# Designing an antibody Fv against a chagasin domain protein

The target is a proteinase inhibitor I42 chagasin domain-containing protein from Flavobacteriaceae.

Target sequence: MLSIGLVTIGCGRPITKNDNGRIIELSEDDVFTIKLKEPVQSEYEWSIVSKNNHIKLTEPIIRNDTDISTEFTFEFKTVGTGEDFLKLVYTNGPFIKDSFELRVIVGTIGRIEANER

Starting Fv, numbered sequentially along each chain (H: heavy, L: light; target residues take no prefix): VH: EVQLVESGGGLVQPGGSLRLSCAASGFNIGEQYTHWVRQAPGKGLEWVSAIRKGSNSTYYADSVKGRFTISRDNSKNTLYLQMNSLRAEDTAVYYCARETKEGGIIIYAMAVWGQGTLVTVSS VL: DIQMTQSPSSLSASVGDRVTITCQASQDILTVVNWYQQKPGKAPKLLIYDASKLYTGVPSRFSGSGSGTDFTFTISSLQPEDIATYYCQQNYDGQITFGQGTKVEIK

Here is the predicted structure of the unmutated complex.
């Protein structure tokens, strides 16, 4: 209860639009996945617009089209301790239909042990 | 200092053609979304066209599709609007405009505008 | 195309009055609305973006709110230099469209 506003991701679960605006805390060399599902719109794409120093994509953004939806998958790996504000936008040129924000805090292995006495 | 300066407006007969220029300074035209917006005398603002940063993807209002072409020459740092098959209803002040960033993040809004150039289409 | 219906078309108010302008979108556009001020003979000037965010250098008497289809622009205390026409604008999808404008005058 006294933990500061930290929302942890369930083991193995991707982050979705329902997690927009949340804070996640990870260790160095952790991986996490964001999946964003949209109606079929061939001209729109989710993309990263933030500058991030502590997370990076591990592969190109995956776009998976079905008859009724398109799903965008982002695979990230944490790199070095610190904090990033991740911002994604769903755009077609000058048009913006949605945004997604996530605050990512990257800690060191053993850092919590040093502070717990 | 960031500036946009339009030129090339004037009087033209219906069915004629005109090319507008928008000279950019203080930034690279190819790195920003840029727009043409027009305003008929005594009327409101009407978006005309946009060109995507980093590519040749272009966007047009339905009222000008097939007649107007937006383009960019990065070596001259200049945006263009080629207007063909002009009609009386194309009479307006034409502005160029661009988006900007705050805190390193793109604002999807037209923050920088030129002074406008008048196009009059009349017999 | 998404239409933006702006109201009123004009208003007259005294210095110090609170002024409210509304804009209604023809469909849900989340918060993808910007507000501009245009003084006579001048280019438009961005005031508010993303429905409620104040652009750098814009006085704090200007504000915006709303989401979905209903958006409000407010001048908390009208100043003489606020004589202008105000426009809402959406860039959610399809076409960029502006409201028809609201002319604000001092009584």
């Amino acid at each position: 209860m006294l933990s500061i506003g930290l929302v942890t991701i369930g083991c193995g679960r991707p982050i979705t639009k329902n997690d927009n605006g949340r804070i996640i805390e990870l260790s160095e060399d952790d991986v996490f996945t964001i999946k964003l599902k949209e109606p079929v719109q061939s001209e729109y794409e989710w993309s990263i617009v933030s500058k991030n120093n502590h997370i990076k994509l591990t592969e190109p953004i995956i776009r998976n089209d079905t008859d009724i939806s398109t799903e965008f998958t982002f695979e990230f790996k944490t790199v070095g301790t610190g904090e990033d504000f991740l911002k994604l936008v769903y755009t077609n040129g000058p048009f913006i239909k949605d945004s997604f924000e996530l605050r990512v805090i990257v800690g060191t292995i053993g850092r919590i042990e040093a502070n717990e006495r | 200092e960031v500036q946009l300066v339009e030129s090339g407006g004037g009087l033209v007969q219906p069915g004629g053609s005109l090319r507008l220029s928008c000279a950019a300074s203080g930034f690279n035209i190819g790195e920003q979304y840029t727009h043409w917006v027009r305003q008929a005398p005594g009327k409101g603002l009407e978006w005309v066209s946009a060109i995507r940063k980093g590519s040749n993807s272009t966007y047009y209002a339905d009222s000008v599709k097939g007649r107007f072409t937006i383009s960019r020459d990065n070596s001259k740092n200049t945006l263009y609007l080629q207007m063909n098959s002009l009609r009386a209803e194309d009479t307006a002040v034409y502005y160029c405009a661009r988006e900007t960033k705050e805190g390193g993040i793109i604002i999807y809004a037209m923050a920088v505008w030129g002074q406008g150039t008048l196009v009059t289409v009349s017999s | 195309d998404i239409q933006m219906t702006q109201s009123p078309s004009s208003l007259s108010a005294s210095v110090g009055d609170r002024v409210t302008i509304t804009c209604q979108a023809s469909q849900d556009i989340l918060t993808v609305v910007n507000w501009y001020q245009q003084k006579p003979g001048k280019a438009p000037k961005l005031l508010i973006y993303d429905a409620s965010k104040l652009y750098t250098g814009v006085p704090s008497r200007f504000s915006g709110s709303g989401s979905g289809t209903d958006f409000t622009f407010t001048i908390s205390s009208l100043q003489p230099e606020d004589i202008a026409t105000y426009y809402c604008q959406q860039n959610y999808d399809g076409q960029i469209t502006f409201g028809q404008g609201t002319k604000v005058e001092i009584k």

All structures and binding outcomes here are computed predictions, not measurements.

## Trial 1: H:Ile105 to Val, L:Tyr92 to Phe

If built, would this variant bind better than the starting design? Most likely yes, by a large predicted margin.

In CDR-H3, H:Ile105 only grazes Val49 and Lys87, whereas the shorter valine settles against Val49, which H:Tyr108 now also reaches. In CDR-L3, L:Phe92 keeps the tyrosine's contact with Lys97. Neighboring L:Asp93 loses a salt bridge to Lys97 but gains a backbone hydrogen bond with Ile96. Better nonpolar packing may explain the gain. Both substitutions carry forward into the reference, the best design so far.

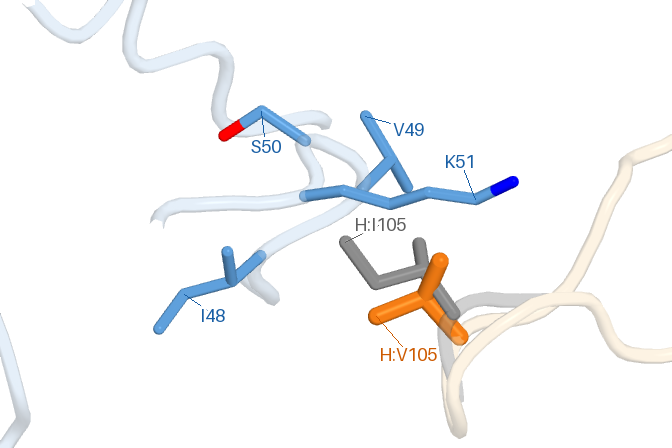
H:Ile105 to Val beside Ile48, Val49, Ser50 and Lys51, with the old binder overlaid on the new pose (old side chain gray, new orange, target blue). Each close-up shows one of several predicted models, with close polar atoms joined by dashes; the text counts only contacts that most of the models share.

## Trial 2: H:Glu99 to His, L:Gln95 to Ser

Does this pair raise, lower or preserve predicted binding? It raises it.

H:Glu99 in CDR-H3 hardly meets Pro94, while histidine rests against it. A ring plausibly suits proline's nonpolar surface better than a carboxylate does. L:95 only brushes Phe95 either way. Both substitutions join the reference.

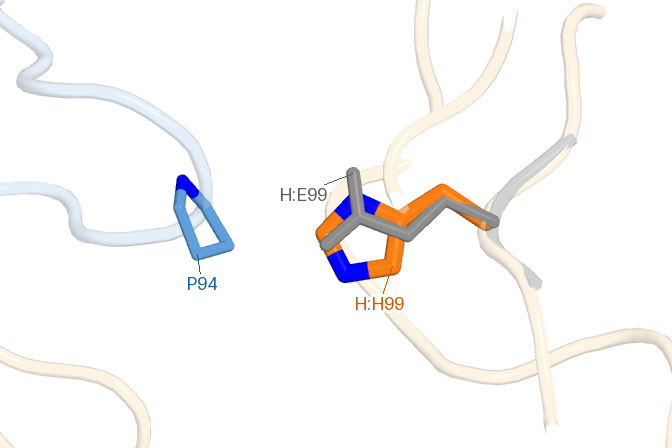
H:Glu99 to His beside Pro94.

## Trial 3: L:Lys53 to Val, L:Asp93 to Trp

How does this variant compare with the reference? It is predicted to underperform and is dropped.

Valine in CDR-L2 removes a positive charge near Lys87 but makes no lasting contact. L:Trp93 keeps the backbone bond with Ile96 and lies against Tyr44 and Lys97, but loses aspartate's hydrogen bond to Tyr44. A bulky ring may fit poorly where a small acid sits.

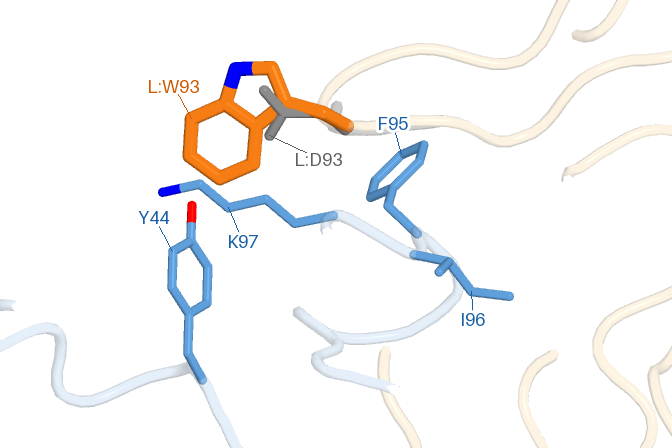
L:Asp93 to Trp with Tyr44, Phe95, Ile96 and Lys97.

## Trial 4: H:His35 to Arg, H:Tyr108 to His

Would this variant beat the reference? Probably not; its predicted binding falls far short, and the reference stands.

H:His35 in CDR-H1 sits against Pro94, which arginine scarcely reaches. Histidine at H:108 keeps Thr91 and Ile96 but gives up Val49 and Pro94. H:Tyr59 also leaves Pro94, and H:Arg52 leaves Gly93. Uncovering this target loop is a likely cause.

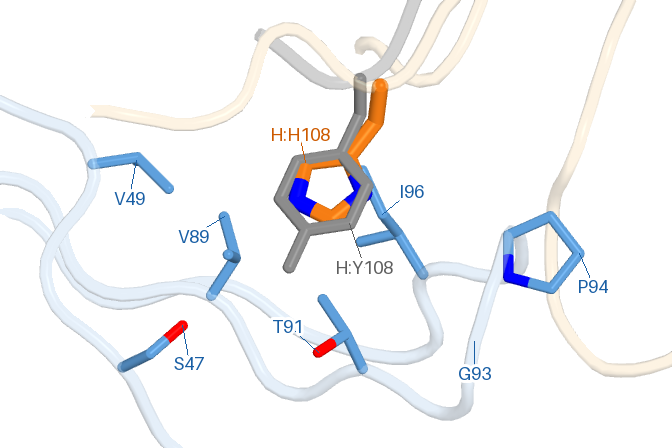
H:Tyr108 to His with Val49, Thr91, Pro94 and Ile96.

## Trial 5: H:His99 to Ile, H:Tyr108 to Val

Is predicted binding raised, lowered or preserved? It is sharply lowered, so neither substitution stays.

H:Ile99 loses histidine's contact with Pro94. H:Val108 retains only Ile96, where tyrosine also spans Val49, Thr91 and Pro94. Both newcomers are hydrophobic, but they seem to lack the shape and reach of the rings.

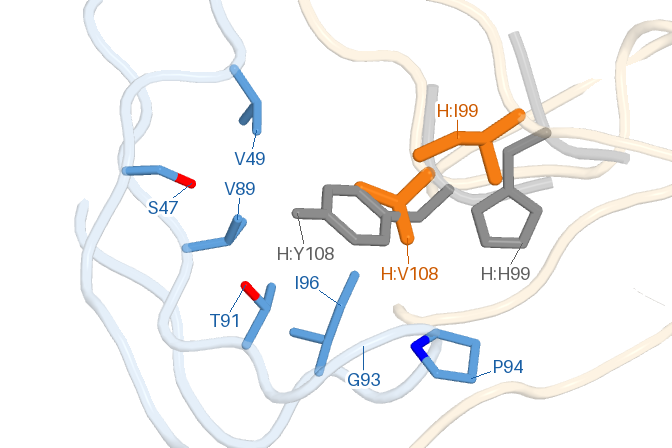
H:Tyr108 to Val and H:His99 to Ile with Val49, Thr91, Pro94 and Ile96.

## Trial 6: L:Asp50 to Tyr, L:Gly94 to Arg

How does this pair affect the binder? It probably weakens predicted binding and is set aside.

L:Asp50 in CDR-L2 forms a salt bridge with Lys87. Tyrosine replaces that with packing against Val49 and Lys87, possibly a poor trade. L:Arg94 only skims Phe95, as glycine does, and may be harder for CDR-L3 to accommodate.

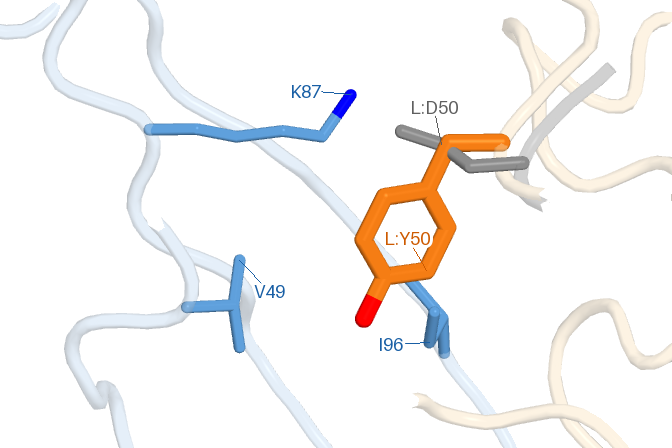
L:Asp50 to Tyr with Val49, Lys87 and Ile96.

## Trial 7: H:Arg52 to Val, L:Phe92 to Leu

Would this variant outbind the reference? Probably not; it is predicted to be much weaker and is discarded.

H:Arg52 in CDR-H2 forms a salt bridge with Glu43 and hydrogen bonds to its backbone and to Asn92. Valine can supply none of these and keeps only a contact with Gly93. L:Leu92 also loosens phenylalanine's hold on Lys97. Either loss could matter.

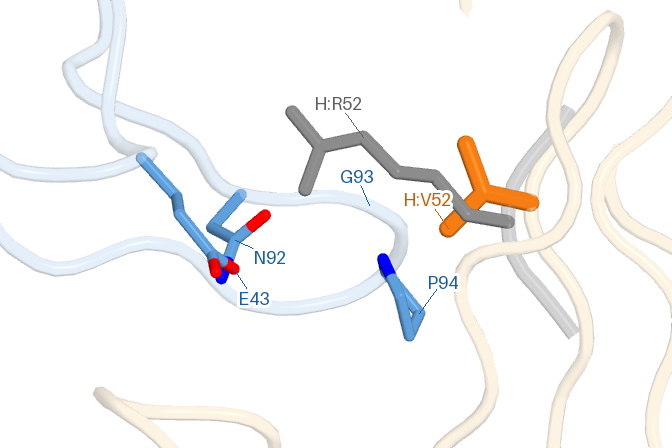
H:Arg52 to Val with Glu43, Asn92, Gly93 and Pro94.

## Trial 8: L:Leu30 to Asn, L:Ser95 to His

What happens to predicted binding? It drops steeply, leaving the reference unchanged.

In CDR-L1, L:Leu30 lies against Asp98; asparagine instead hydrogen bonds to the Lys97 backbone. L:His95 remains marginal to Phe95. Although L:Asp93 regains its salt bridge, H:Arg52 loses its bonds to Glu43 and framework residue H:Trp47 leaves Phe95, suggesting an unfavorable shift in pose.

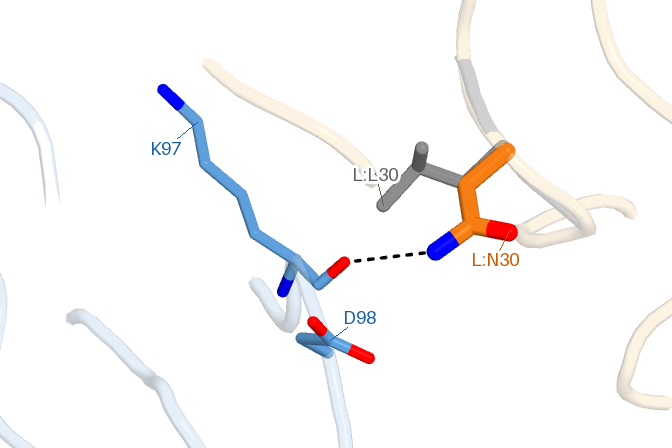
L:Leu30 to Asn near Lys97 and Asp98, with the old binder overlaid on the new pose.

## Trial 9: L:Leu30 to Tyr, L:Gly94 to Ile

How does this variant fare against the reference? It is predicted to do far worse and is dropped.

Tyrosine meets Asp98 just as leucine does, and L:Ile94 only grazes Tyr44 and Phe95. The contacts do not explain the loss. Both replacements of L:Gly94 occur in weaker variants, so CDR-L3 may need glycine's flexibility, though neither is tested alone.

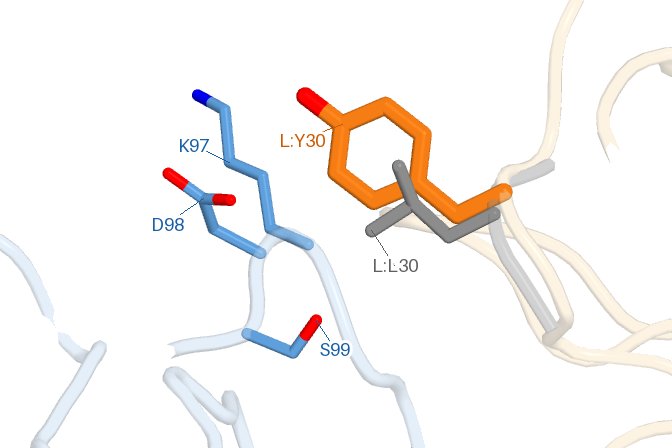
L:Leu30 to Tyr with Lys97, Asp98 and Ser99.

## Trial 10: H:Tyr33 to Asn, H:Ser57 to Thr

Would this variant beat the reference? Most likely yes; predicted binding improves.

In CDR-H1, asparagine keeps tyrosine's contacts with Gly93 and Pro94 and adds a hydrogen bond to the Gly93 backbone, a natural partner for a small amide. H:Thr57 loses serine's faint contact with Glu43. Meanwhile, H:Ile106 takes over Val49 from H:Val105, adding a backbone hydrogen bond, and H:Tyr108 reaches Val89. The new bonds may account for the gain. Both substitutions enter the reference.

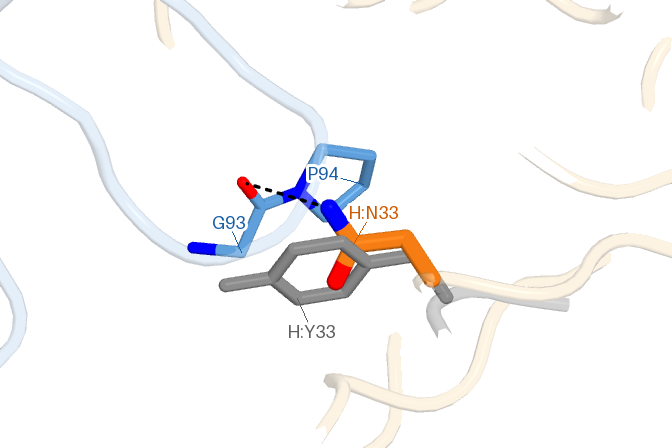
H:Tyr33 to Asn with Gly93 and Pro94.

## Trial 11: H:Arg52 to Lys, H:Gly104 to Met

Does this pair raise, lower or preserve predicted binding? It lowers it and is not kept.

Lysine retains arginine's hydrogen bonds, with the salt bridge moving from Glu45 to Glu43. H:Met104 loses glycine's light contacts with Val49, Ser50 and Lys51, and H:Ile106 detaches from Val49. A disturbed CDR-H3 is a plausible cause, though lysine may contribute.

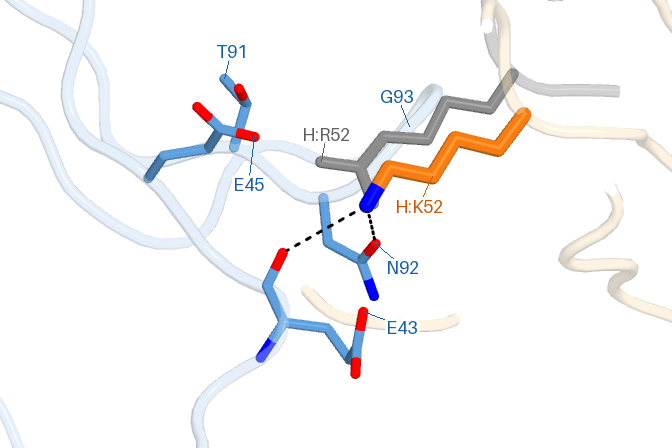
H:Arg52 to Lys with Glu43, Glu45, Asn92 and Gly93.

## Trial 12: H:Asn33 to Tyr, H:Tyr108 to Glu

How does this variant compare with the reference? Its predicted binding is far weaker, so the reference holds.

Restoring H:Tyr33 forfeits the Gly93 hydrogen bond and the Pro94 contact. H:Glu108 keeps only Ile96, losing Val49, Val89, Pro94 and the hydrogen bond to Thr91. A carboxylate probably suits this largely nonpolar patch poorly.

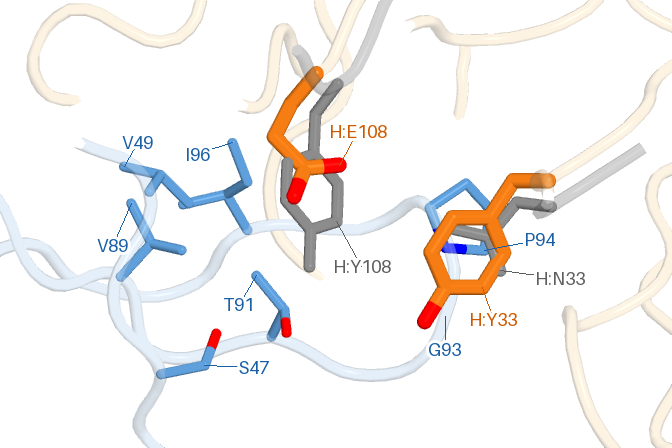
H:Tyr108 to Glu and H:Asn33 to Tyr with Val49, Val89, Thr91, Gly93, Pro94 and Ile96.

## Trial 13: L:Asp93 to Glu, L:Ser95 to Gly

Would this variant bind better than the reference? Probably not; they are predicted to be about even, and the reference stays.

Glutamate keeps the Ile96 backbone bond and the Lys97 contact but loses the hydrogen bond to Tyr44. L:Gly95, like serine, hardly meets Phe95. The Tyr44 bond thus seems dispensable, so trial 3 more likely suffers from tryptophan's bulk, the lost charge or L:Val53.

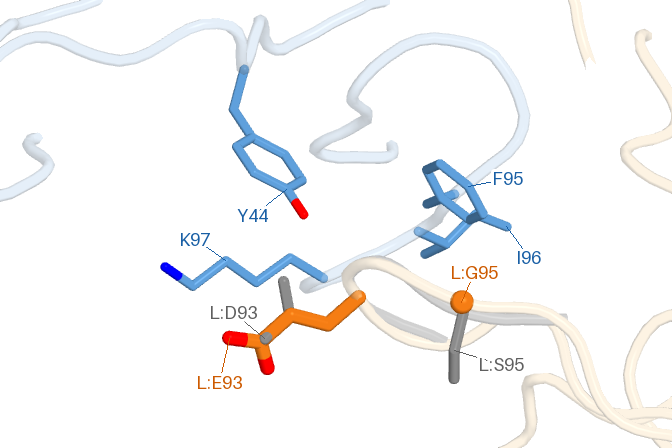
L:Asp93 to Glu with Tyr44, Phe95, Ile96 and Lys97.

## Trial 14: H:Gly103 to Thr, L:Ile96 to Asn

Is predicted binding raised, lowered or preserved? It is roughly preserved, and the reference is retained.

H:103 in CDR-H3 only brushes Lys51 either way. L:Asn96 loosens isoleucine's contact with Phe95, perhaps tolerably because H:Trp47 and H:Tyr59 also cover that ring.

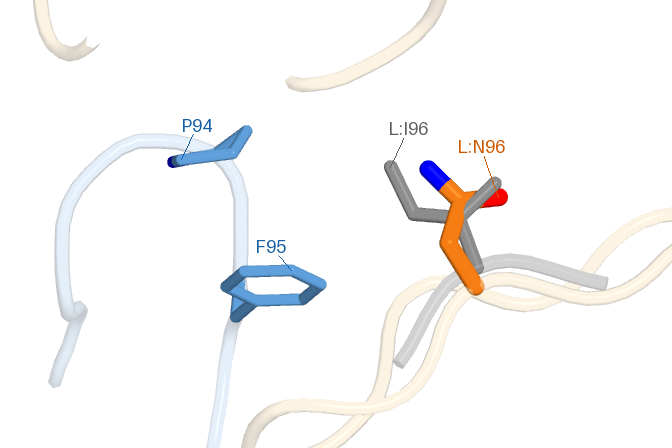
L:Ile96 to Asn with Pro94 and Phe95.

## Trial 15: H:Gly103 to Asp, L:Val32 to Gly

How does this pair affect the binder? The variant is predicted to underperform the reference and is set aside.

H:Asp103 stays marginal to Lys51 and forms no salt bridge. In CDR-L1, glycine removes valine's contact with Ile96. Since H:103 tolerates threonine, that lost hydrophobic contact is the likelier cause.

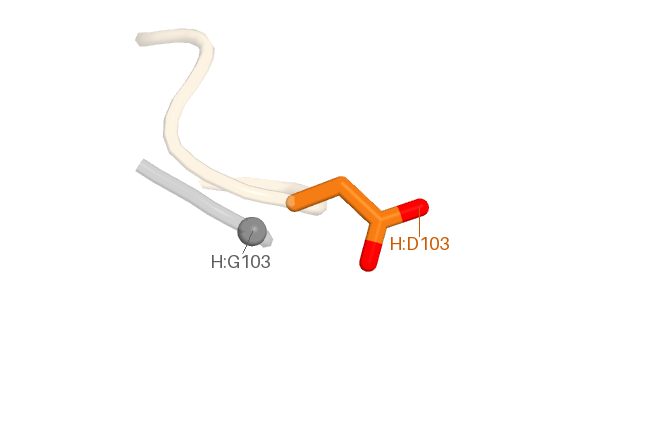
H:Gly103 to Asp, with no target residue close enough to draw.

## Trial 16: H:Tyr59 to Asp, H:Ile106 to Asn

Would this variant beat the reference? Probably not; predicted binding falls short, and neither substitution stays.

H:Tyr59 in CDR-H2 hydrogen bonds to Asn92 and covers Asn92 through Phe95, while the short aspartate reaches only Phe95. H:Asn106 loses isoleucine's packing and backbone bond with Val49. H:Val105 returns to Val49, apparently without making up the difference.

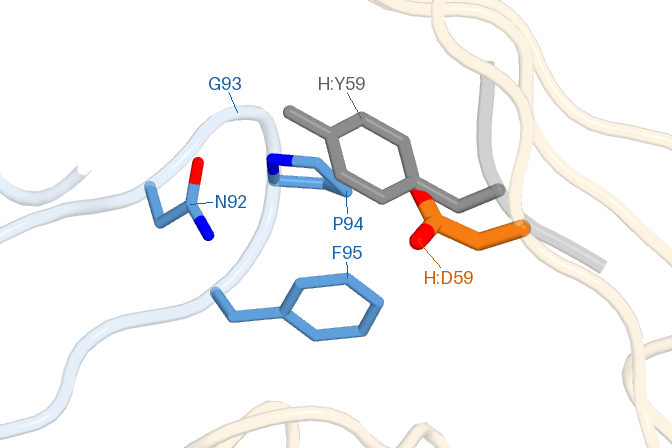
H:Tyr59 to Asp with Asn92, Gly93, Pro94 and Phe95.

## Trial 17: H:Gly103 to Glu, H:Tyr108 to His

What happens to predicted binding? It stays about the same, so the reference stands.

H:Glu103 only grazes Lys51, as glycine does. H:His108 loses Val49, Val89 and the Thr91 hydrogen bond but still lies against Thr91, Pro94 and Ile96. A smaller ring evidently can serve here. That points toward H:Arg35 as the problem in trial 4, although the reference has since changed.

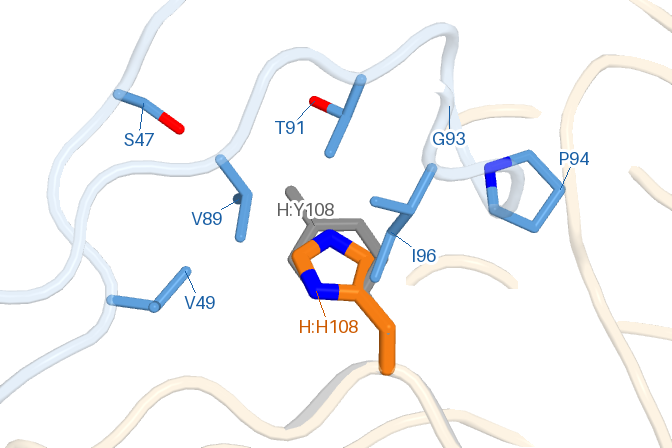
H:Tyr108 to His with Val49, Val89, Thr91, Pro94 and Ile96.

## The final design

The best design comes from trial 10 and carries H:Asn33, H:Thr57, H:His99, H:Val105, L:Phe92 and L:Ser95. It is predicted to bind far better than the starting Fv, with a confidently modelled interface.

Final sequence: VH: EVQLVESGGGLVQPGGSLRLSCAASGFNIGEQNTHWVRQAPGKGLEWVSAIRKGSNTTYYADSVKGRFTISRDNSKNTLYLQMNSLRAEDTAVYYCARHTKEGGVIIYAMAVWGQGTLVTVSS VL: DIQMTQSPSSLSASVGDRVTITCQASQDILTVVNWYQQKPGKAPKLLIYDASKLYTGVPSRFSGSGSGTDFTFTISSLQPEDIATYYCQQNFDGSITFGQGTKVEIK

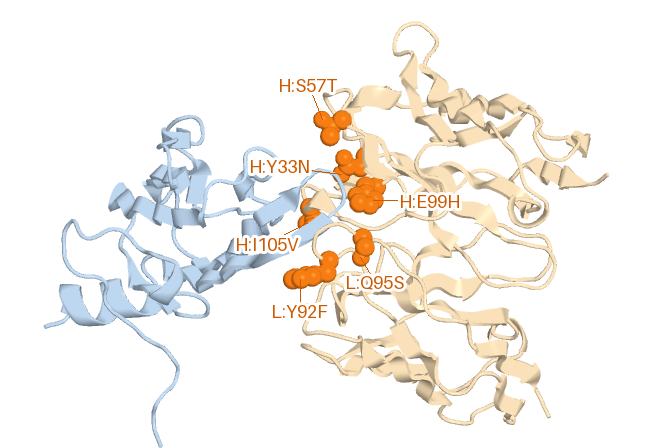
The final complex, with the target pale blue, the binder pale orange and side chains that differ from the start as orange spheres.

## What this target wants

Because substitutions come in pairs, preferences at single positions are inferences. The predictions favor enclosing the target's Gly93 and Pro94 loop with rings at H:35, H:59, H:99 and H:108, plus a small hydrogen-bond donor at H:33. They also favor arginine at H:52 near Glu43 and Glu45, and an acid at L:50 facing Lys87.

Hydrophobic side chains suit H:106 against Val49, L:32 against Ile96 and L:92 against Lys97, with leucine retained at L:30. L:Asn91 and an acid at L:93 pair with the Ile96 backbone. H:103 and L:96 appear tolerant.

The predictions argue against valine or glutamate at H:108, arginine at H:35, bulk at L:93 or L:95, and large replacements for the glycines at H:104 and L:94.